# A helical minibinder against an AMP-binding enzyme domain

The starting design is a 76-residue helical binder that lays its first helix across an AMP-binding enzyme C-terminal domain-containing protein from Pseudomonadota. The structures and binding effects described here are estimates from computation, not measurements.

Target sequence: MFIPKVELAIDEIDGILESAVIGIPDQDFGEAVAALIVYEKNECTPEVEQILKLLREKISNFKVPKQIVAIDELPRNTMGKVQKNILRDSFAMLNSKSS

Starting design: SEMQSIFMNLSILLLQAASDFKSEARQREIMSEFLDIVAKGEDLDGLIVEASKLANGTKYKDKVDRVGARAKKAMQ

Predicted structure:
């Protein structure tokens, strides 16, 4: 599992406050990677395409998230832990919508 | 895309609101109504209005309304 390495690589990008990487269903591989990112306040906000380019320079292509979506904040429980189940459920609903 | 971000922000907040309720019936109500809005494929204004209504009485109401306000400004 390479998820923490991908999160660290995203978190190193200027303008990104934090990230959460999740597995999502994928037609070709059974599972793919998606990233939820939170931009730094009052900082330059890199485009998703720019983030993807930077990641391809730092990590293997198969580890690069297939989708990156910006959100205002990561959902956390009262213990401060990121609630990735909420992210997965939200993402599943997003992907169920036809384009 | 900005539409994906708006959708994710609203759904995350509503799922957090649902998980804070101990009532399974209330959780299902929130999810069912939100999924109906998504399935309709209606305009963004409809999505924002319904998410705001679903957040009523929760600690997430202000955040939902801020997402909605920002989204409406972006559409101009």

On binder helix 1, Met8 packs against target Leu36, Val69, Ser90, Phe91 and Leu94, and Ile12 against target Ile71, Pro75, Ile86 and Leu87. Binder helix 2 covers Met93 on a target helix. Beside this largely nonpolar surface, the binder's Asn9, Lys63 and Arg70 meet an acidic target loop carrying Asp72 and Glu73.

Each step mutates the best design so far, called the reference, and is compared with it.

## Helix 1 and its neighbors

Step 1. What does Q4V + M8V + S11Q do to the complex?

Prediction: It is predicted to destabilize it. Of Met8's five target partners, the short Val8 keeps only Val69. Val4 moves from target Leu94 to Val69, and Gln11 replaces a hydrogen bond to target Ser90 with packing on Ser90 and Met93. Lost packing at position 8 is a plausible cause.

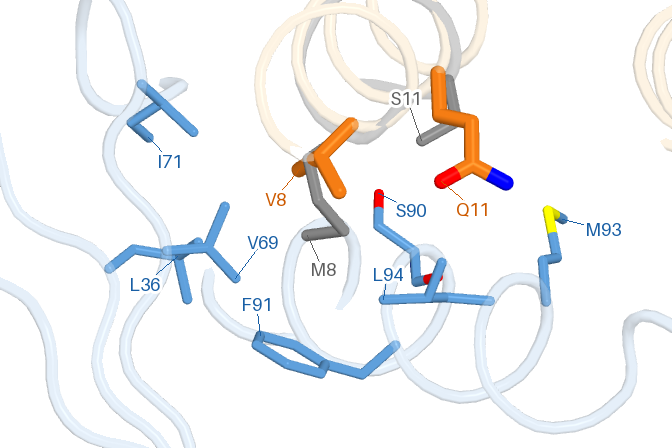
M8V and S11Q near target Leu36, Val69, Ser90 and Phe91, with old side chains gray, new ones orange and target residues blue. Here and below, any dashes link polar atoms that lie close in one sampled model; the text goes by what most predictions agree on, which may be fewer bonds.

Step 2. How does N9F + M31I + K63P fare?

Prediction: Predicted binding is greatly reduced, and no reliable pose emerges. Phenylalanine cannot make Asn9's side-chain hydrogen bond to target Asp72, and proline removes the salt bridge to target Glu73 and may disrupt helix 4. Ile31 also alters a contact with target Met93, so the cause is unresolved.

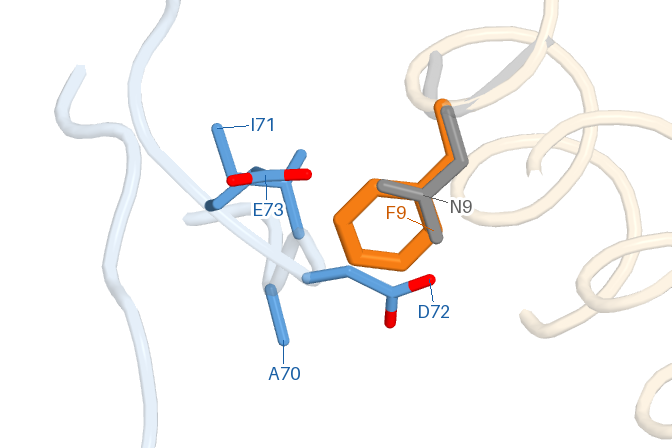
N9F beside target Ile71, Asp72 and Glu73, with the variant laid onto the earlier design's pose.

Step 3. What follows from F7H + L15M + E50D?

Prediction: The binder is predicted to bind more tightly, and all three mutations enter the reference. His7 keeps target Leu94, Met15 keeps target Ile86, Asp89 and Ser90, and both lose Met93. Position 50 has no steady contact before or after. Binder Gln4 gains a hydrogen bond to target Gln67, but the contacts do not clearly explain the improvement.

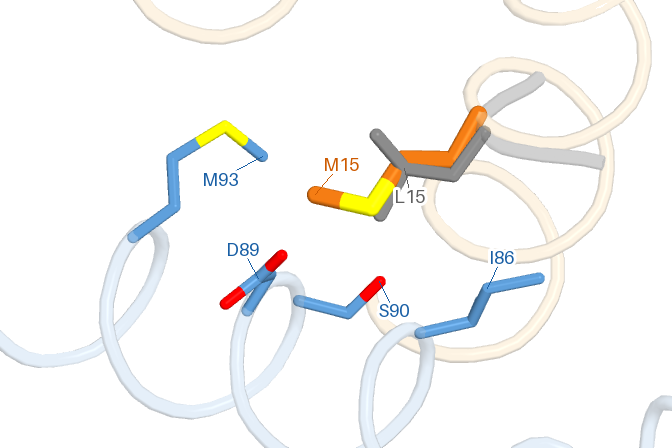
L15M among target Ile86, Asp89, Ser90 and Met93.

## Along the target helix

Step 4. How does M31Y + F34M + L35W on helix 2 affect binding?

Prediction: Predicted binding is reduced. All three positions still touch target Met93, while Tyr31 adds target Asp89 and Trp35 adds target Ser96. Binder Gln4 loses its bond to target Gln67. The larger rings reach further, but may shift how the binder sits.

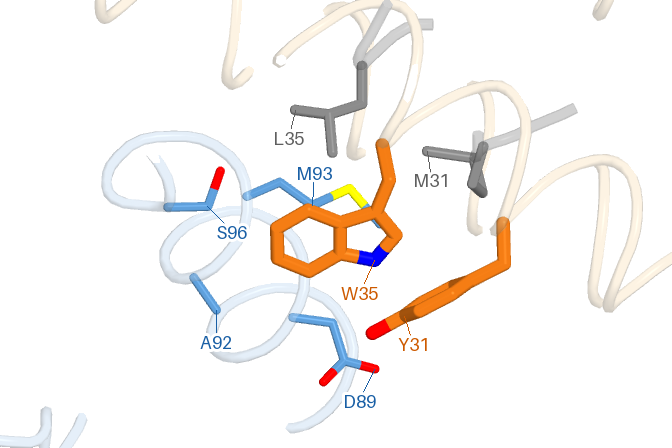
L35W and M31Y near target Asp89, Met93 and Ser96.

Step 5. What is expected of N9S + M15Q + K53N?

Prediction: Predicted binding is essentially unchanged, and the reference stays. Ser9 keeps the hydrogen bond to the backbone of target Asp72 but loses Asn9's other contacts. Gln15, flexible like methionine but polar, bonds to target Ser90 and the Ile86 backbone. Position 53 remains without a steady contact. Gains and losses may cancel.

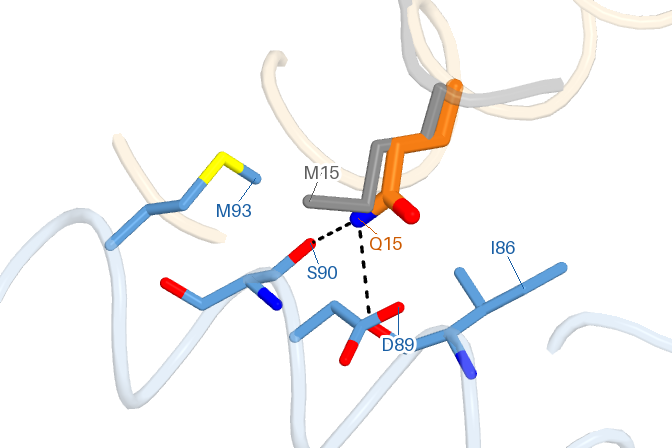
M15Q beside target Ile86, Ser90 and Met93.

Step 6. Where does M15I + L35F + K63F leave the design?

Prediction: It is predicted to bind much more weakly. Ile15 touches the same target residues as Met15, and Phe35 stays on target Met93. Phe63, however, gives up the salt bridge to target Glu73 and finds no replacement. That loss is a likely contributor, though the branched Ile15 may also fit less well.

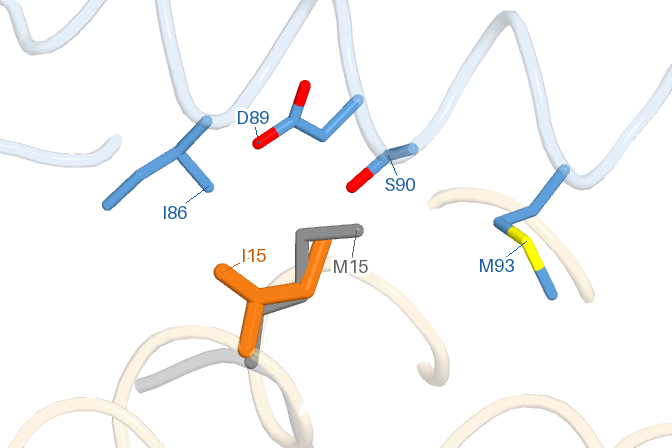
M15I against target Ile86, Asp89 and Ser90.

## The nonpolar patch and the acidic loop

Step 7. What is the effect of M8L + F34N + V38I?

Prediction: These mutations are predicted to destabilize the complex strongly. Leu8 trades target Leu94 for Ile71, Asn34 stays on target Met93, and Ile38 extends from target Leu94 to Met93 and Lys97. The contacts alone do not explain the drop. Replacing Phe34 with a small polar residue may weaken the binder's own core.

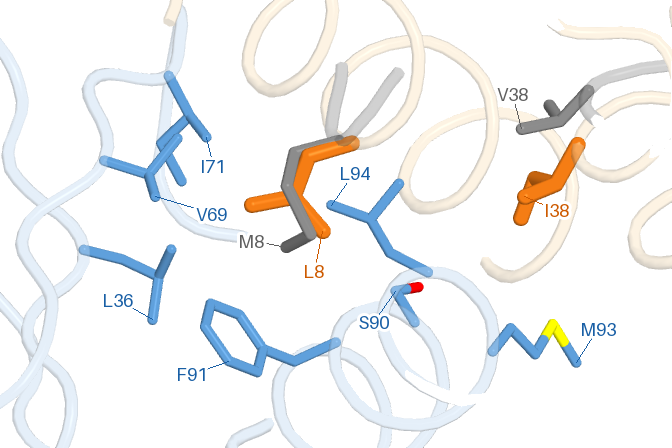
M8L and V38I near target Leu36, Ile71, Phe91, Met93 and Leu94.

Step 8. How does the complex respond to I12V + V38A + K63L?

Prediction: Predicted binding falls sharply. Val12, one carbon shorter than isoleucine, loses target Ile71 and Leu87. Ala38 only grazes target Leu94, and uncharged Leu63 cannot form a salt bridge with target Glu73. Binder Asn9 also loses a bond to target Asp72. Both packing and polar losses probably matter.

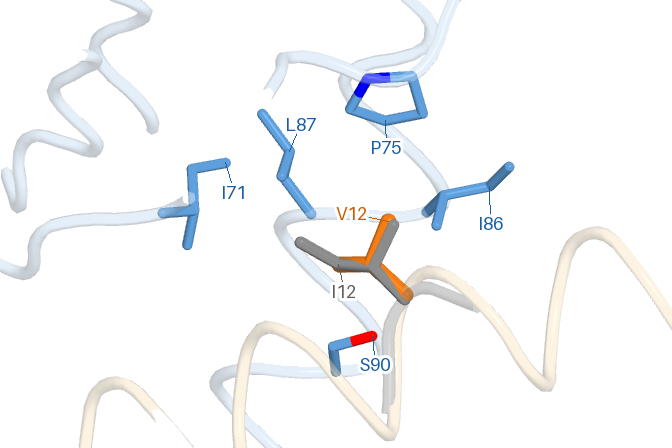
I12V beside target Ile71, Pro75, Ile86 and Leu87.

Step 9. What happens with N9Y + M15A + R70H?

Prediction: Predicted binding is far weaker, with no dependable pose. Tyr9 puts a large ring where asparagine bonded to target Asp72, and the mostly neutral His70 is a poor substitute for arginine's salt bridge to that residue. Ala15 offers little to pack on the target helix. Any of these could contribute.

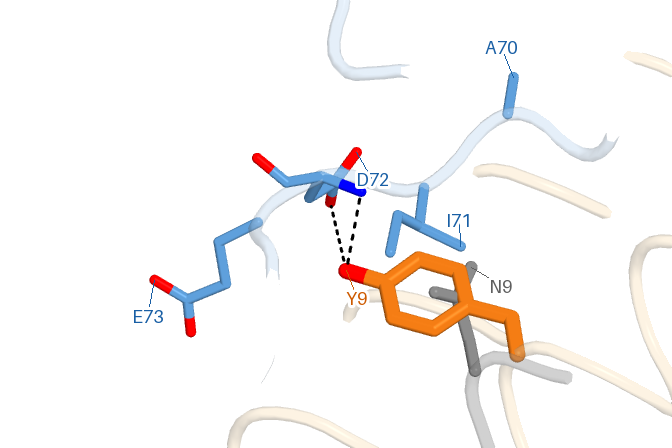
N9Y near target Ala70, Ile71, Asp72 and Glu73.

Step 10. How does D43S + R70K compare with the reference?

Prediction: It is predicted to stabilize the complex, and both mutations are carried forward. Lys70 preserves the salt bridge to target Asp72, and binder Leu35 gains target Lys97. Loop position 43 has no steady target contact in either form. Removing its negative charge might help near an acidic surface, but neither mutation can be credited alone.

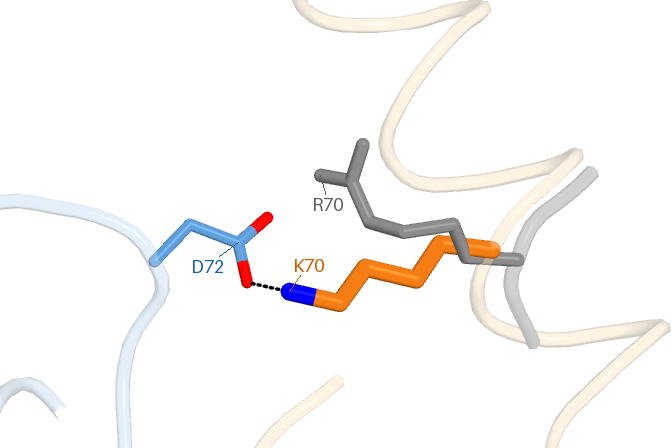
R70K facing target Asp72.

Step 11. What does N9D + M15Y bring?

Prediction: The binder is predicted to bind more weakly. Asp9 keeps the bond to the backbone of target Asp72 but loses the side-chain bond, placing two negative charges together. Tyr15 packs on target Ile86, Asp89 and Ser90 but misses Met93, which Met15 reaches in this reference. Repulsion and ring bulk are both plausible causes.

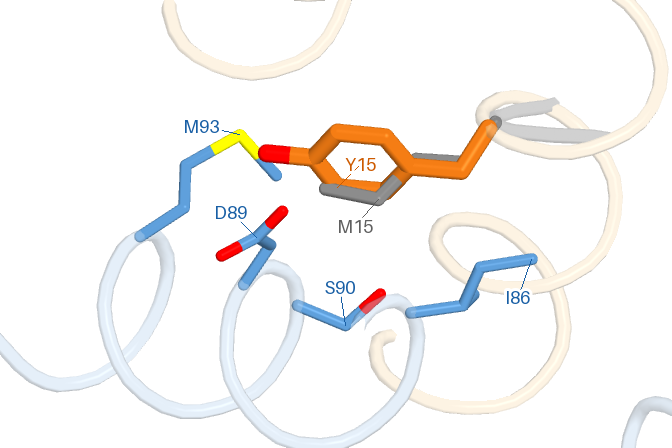
M15Y near target Ile86, Asp89, Ser90 and Met93.

Step 12. What is the outcome of I12W + L35F + A39K?

Prediction: Predicted binding is greatly reduced, and the binder has no well-defined placement. Tryptophan may be too large for Ile12's site between target Ile71 and Leu87. Phe35 adds bulk near target Met93, and Lys39 brings a positive charge to a position that had brushed target Lys97.

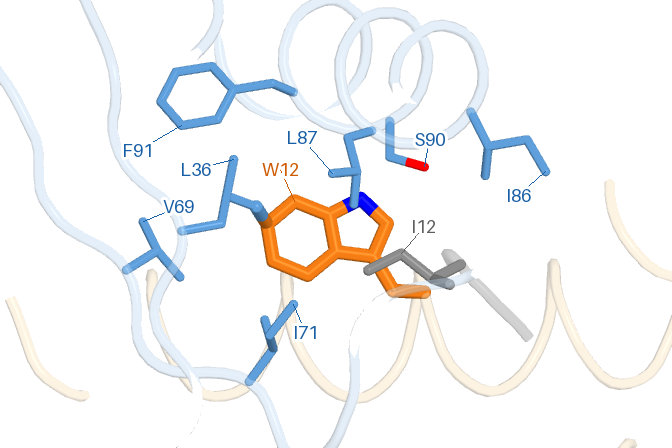
I12W among target Ile71, Ile86, Leu87 and Phe91.

Step 13. How does S5A + H7F + M8I perform?

Prediction: It is predicted to destabilize the complex substantially. Ala5 lacks the hydroxyl that bonded to the backbone of target Ala70, and Ile8 no longer reaches target Leu36. Phe7 adds target Met93 to its Leu94 contact, while binder Asn9 loses a bond to target Asp72. Helix 1 appears less well anchored.

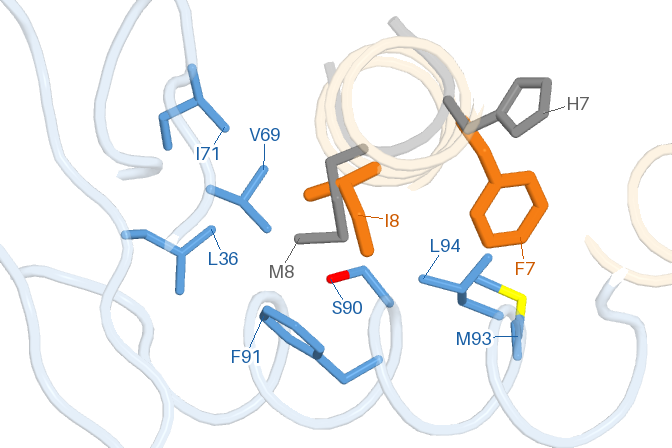
M8I and H7F near target Leu36, Val69, Met93 and Leu94.

## Around target Met93 and the interface rim

Step 14. What does Q27M do on its own?

Prediction: Predicted binding is improved, and Met27 joins the reference. Gln27 had no steady target contact, whereas methionine packs on target Met93, probably extending the nonpolar cover from helix 2. Binder His7 also gains target Met93 and Met8 gains a backbone hydrogen bond with target Ser90, although Phe34 loses its Met93 contact.

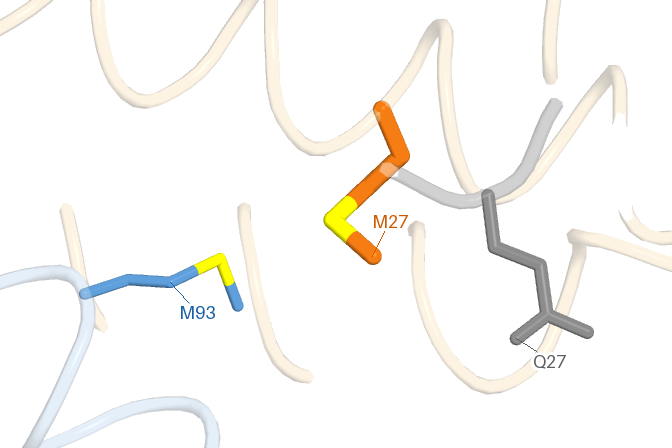
Q27M beside target Met93, with the old binder laid onto the new pose.

Step 15. What results from S5M + R28W + L35Y?

Prediction: The binder is predicted to bind far more weakly. Met5 packs on target Ala70 without serine's hydrogen bond. Trp28 loses the salt bridge that Arg28 makes with target Asp89 in the reference. Tyr35 packs more fully than leucine, on target Met93, Leu94 and Lys97, but this apparently cannot offset the polar losses.

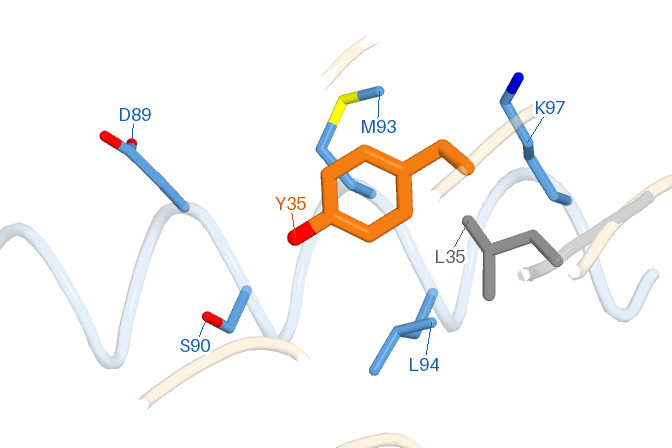
L35Y near target Met93, Leu94 and Lys97, with the old binder laid onto the new pose.

Step 16. What is the effect of M15F alone?

Prediction: It is predicted to destabilize the complex strongly. Phe15 keeps target Ile86, Asp89 and Ser90 and adds Met93. Yet three other binder contacts disappear: Met27 with target Met93, Arg28 with target Asp89, and Met8's backbone bond with target Ser90. The rigid ring seems to gain its contact by displacing its neighbors.

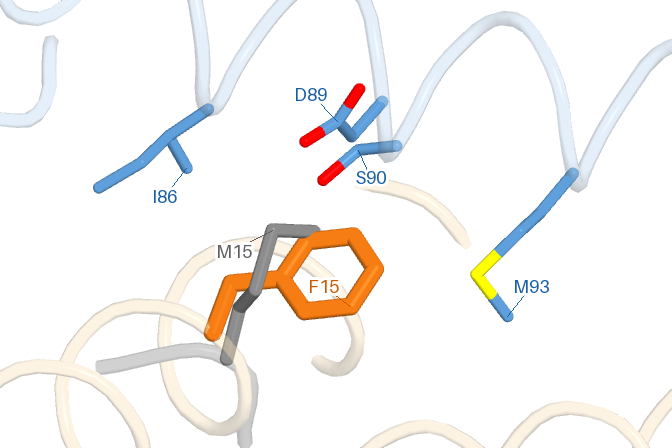
M15F against target Ile86, Asp89, Ser90 and Met93.

Step 17. How does I12Y + Q16E + M27L change binding?

Prediction: Predicted binding drops a long way. Tyr12 keeps only Pro75 of isoleucine's four target partners, suggesting that the ring does not fit the site. Glu16 only skims target Arg76 and Ile86, where glutamine packed on Ile86. Leu27, with less reach than methionine, loses target Met93.

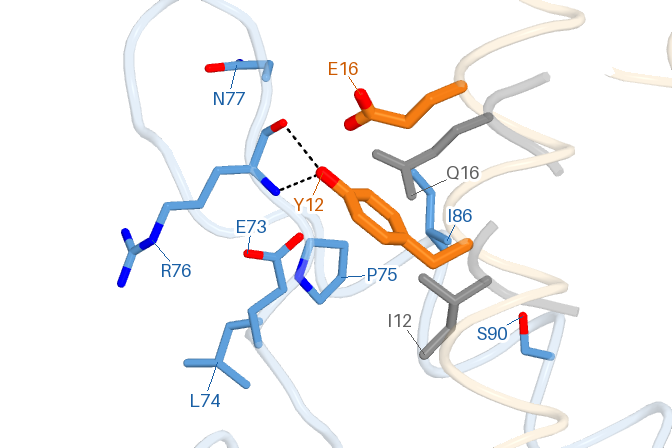
I12Y and Q16E near target Pro75, Arg76 and Ile86.

Step 18. What does Q4Y do?

Prediction: Predicted binding is about the same, so Gln4 stays. Tyrosine packs on target Leu94 just as glutamine does. This position near the start of helix 1 seems to have room for a ring without benefiting from it.

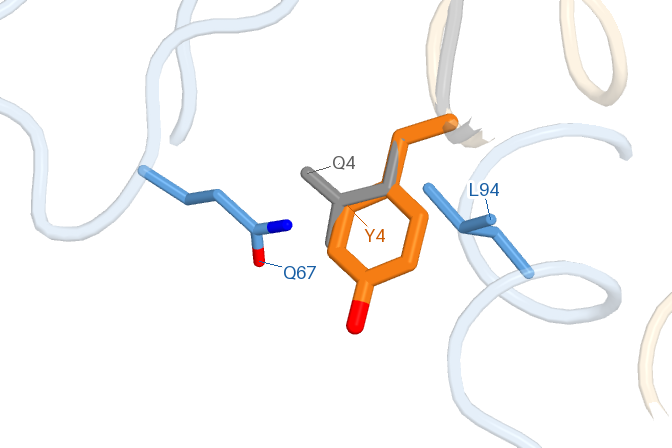
Q4Y near target Gln67 and Leu94.

## What the target wants from a binder

The best design comes from step 14 and carries F7H + L15M + Q27M + D43S + E50D + R70K. It is predicted to bind much more tightly than the starting design, with a confidently modelled interface.

Final design: SEMQSIHMNLSILLMQAASDFKSEARMREIMSEFLDIVAKGESLDGLIVDASKLANGTKYKDKVDRVGAKAKKAMQ

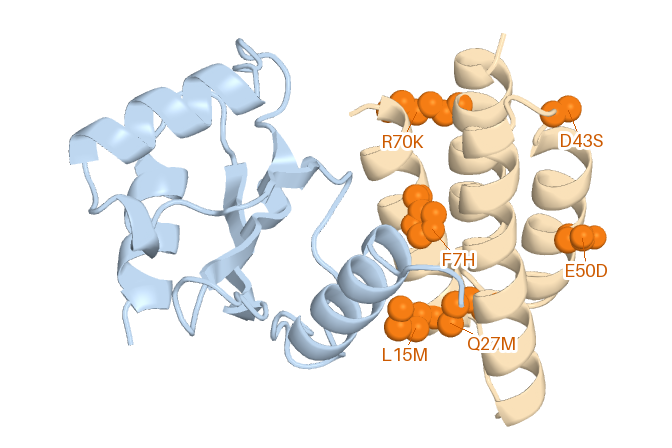
The final complex, with the target pale blue, the binder pale orange and side chains that differ from the start as orange spheres.

The predictions favor a nonpolar center on binder helix 1, with Met8 reaching target Leu36 and Phe91, and Ile12 fitting between target Ile71 and Leu87. Every replacement at these positions accompanies weaker predicted binding, though always alongside other mutations. Position 15 appears to suit a flexible, unbranched side chain, methionine or possibly glutamine. On helix 2, Met27 is the one gain traced to a single mutation, and it covers target Met93 together with Met31.

Around that center, the predictions favor small hydrogen-bonding residues: Ser5 for the backbone of target Ala70, Asn9 or perhaps serine for target Asp72, and Ser11 for target Ser90. Positive side chains suit the target's acids, with Arg28 at Asp89 and Lys63 at Glu73. Binder Lys70 is also retained, although its salt bridge is not a steady contact in the final model.

The predictions argue against an aromatic ring at binder position 15 and, less directly, against rings at 9, 12 and 35, an acid at 9, and loss of the charge at 63. Added bulk is not favored when it costs the contacts around it.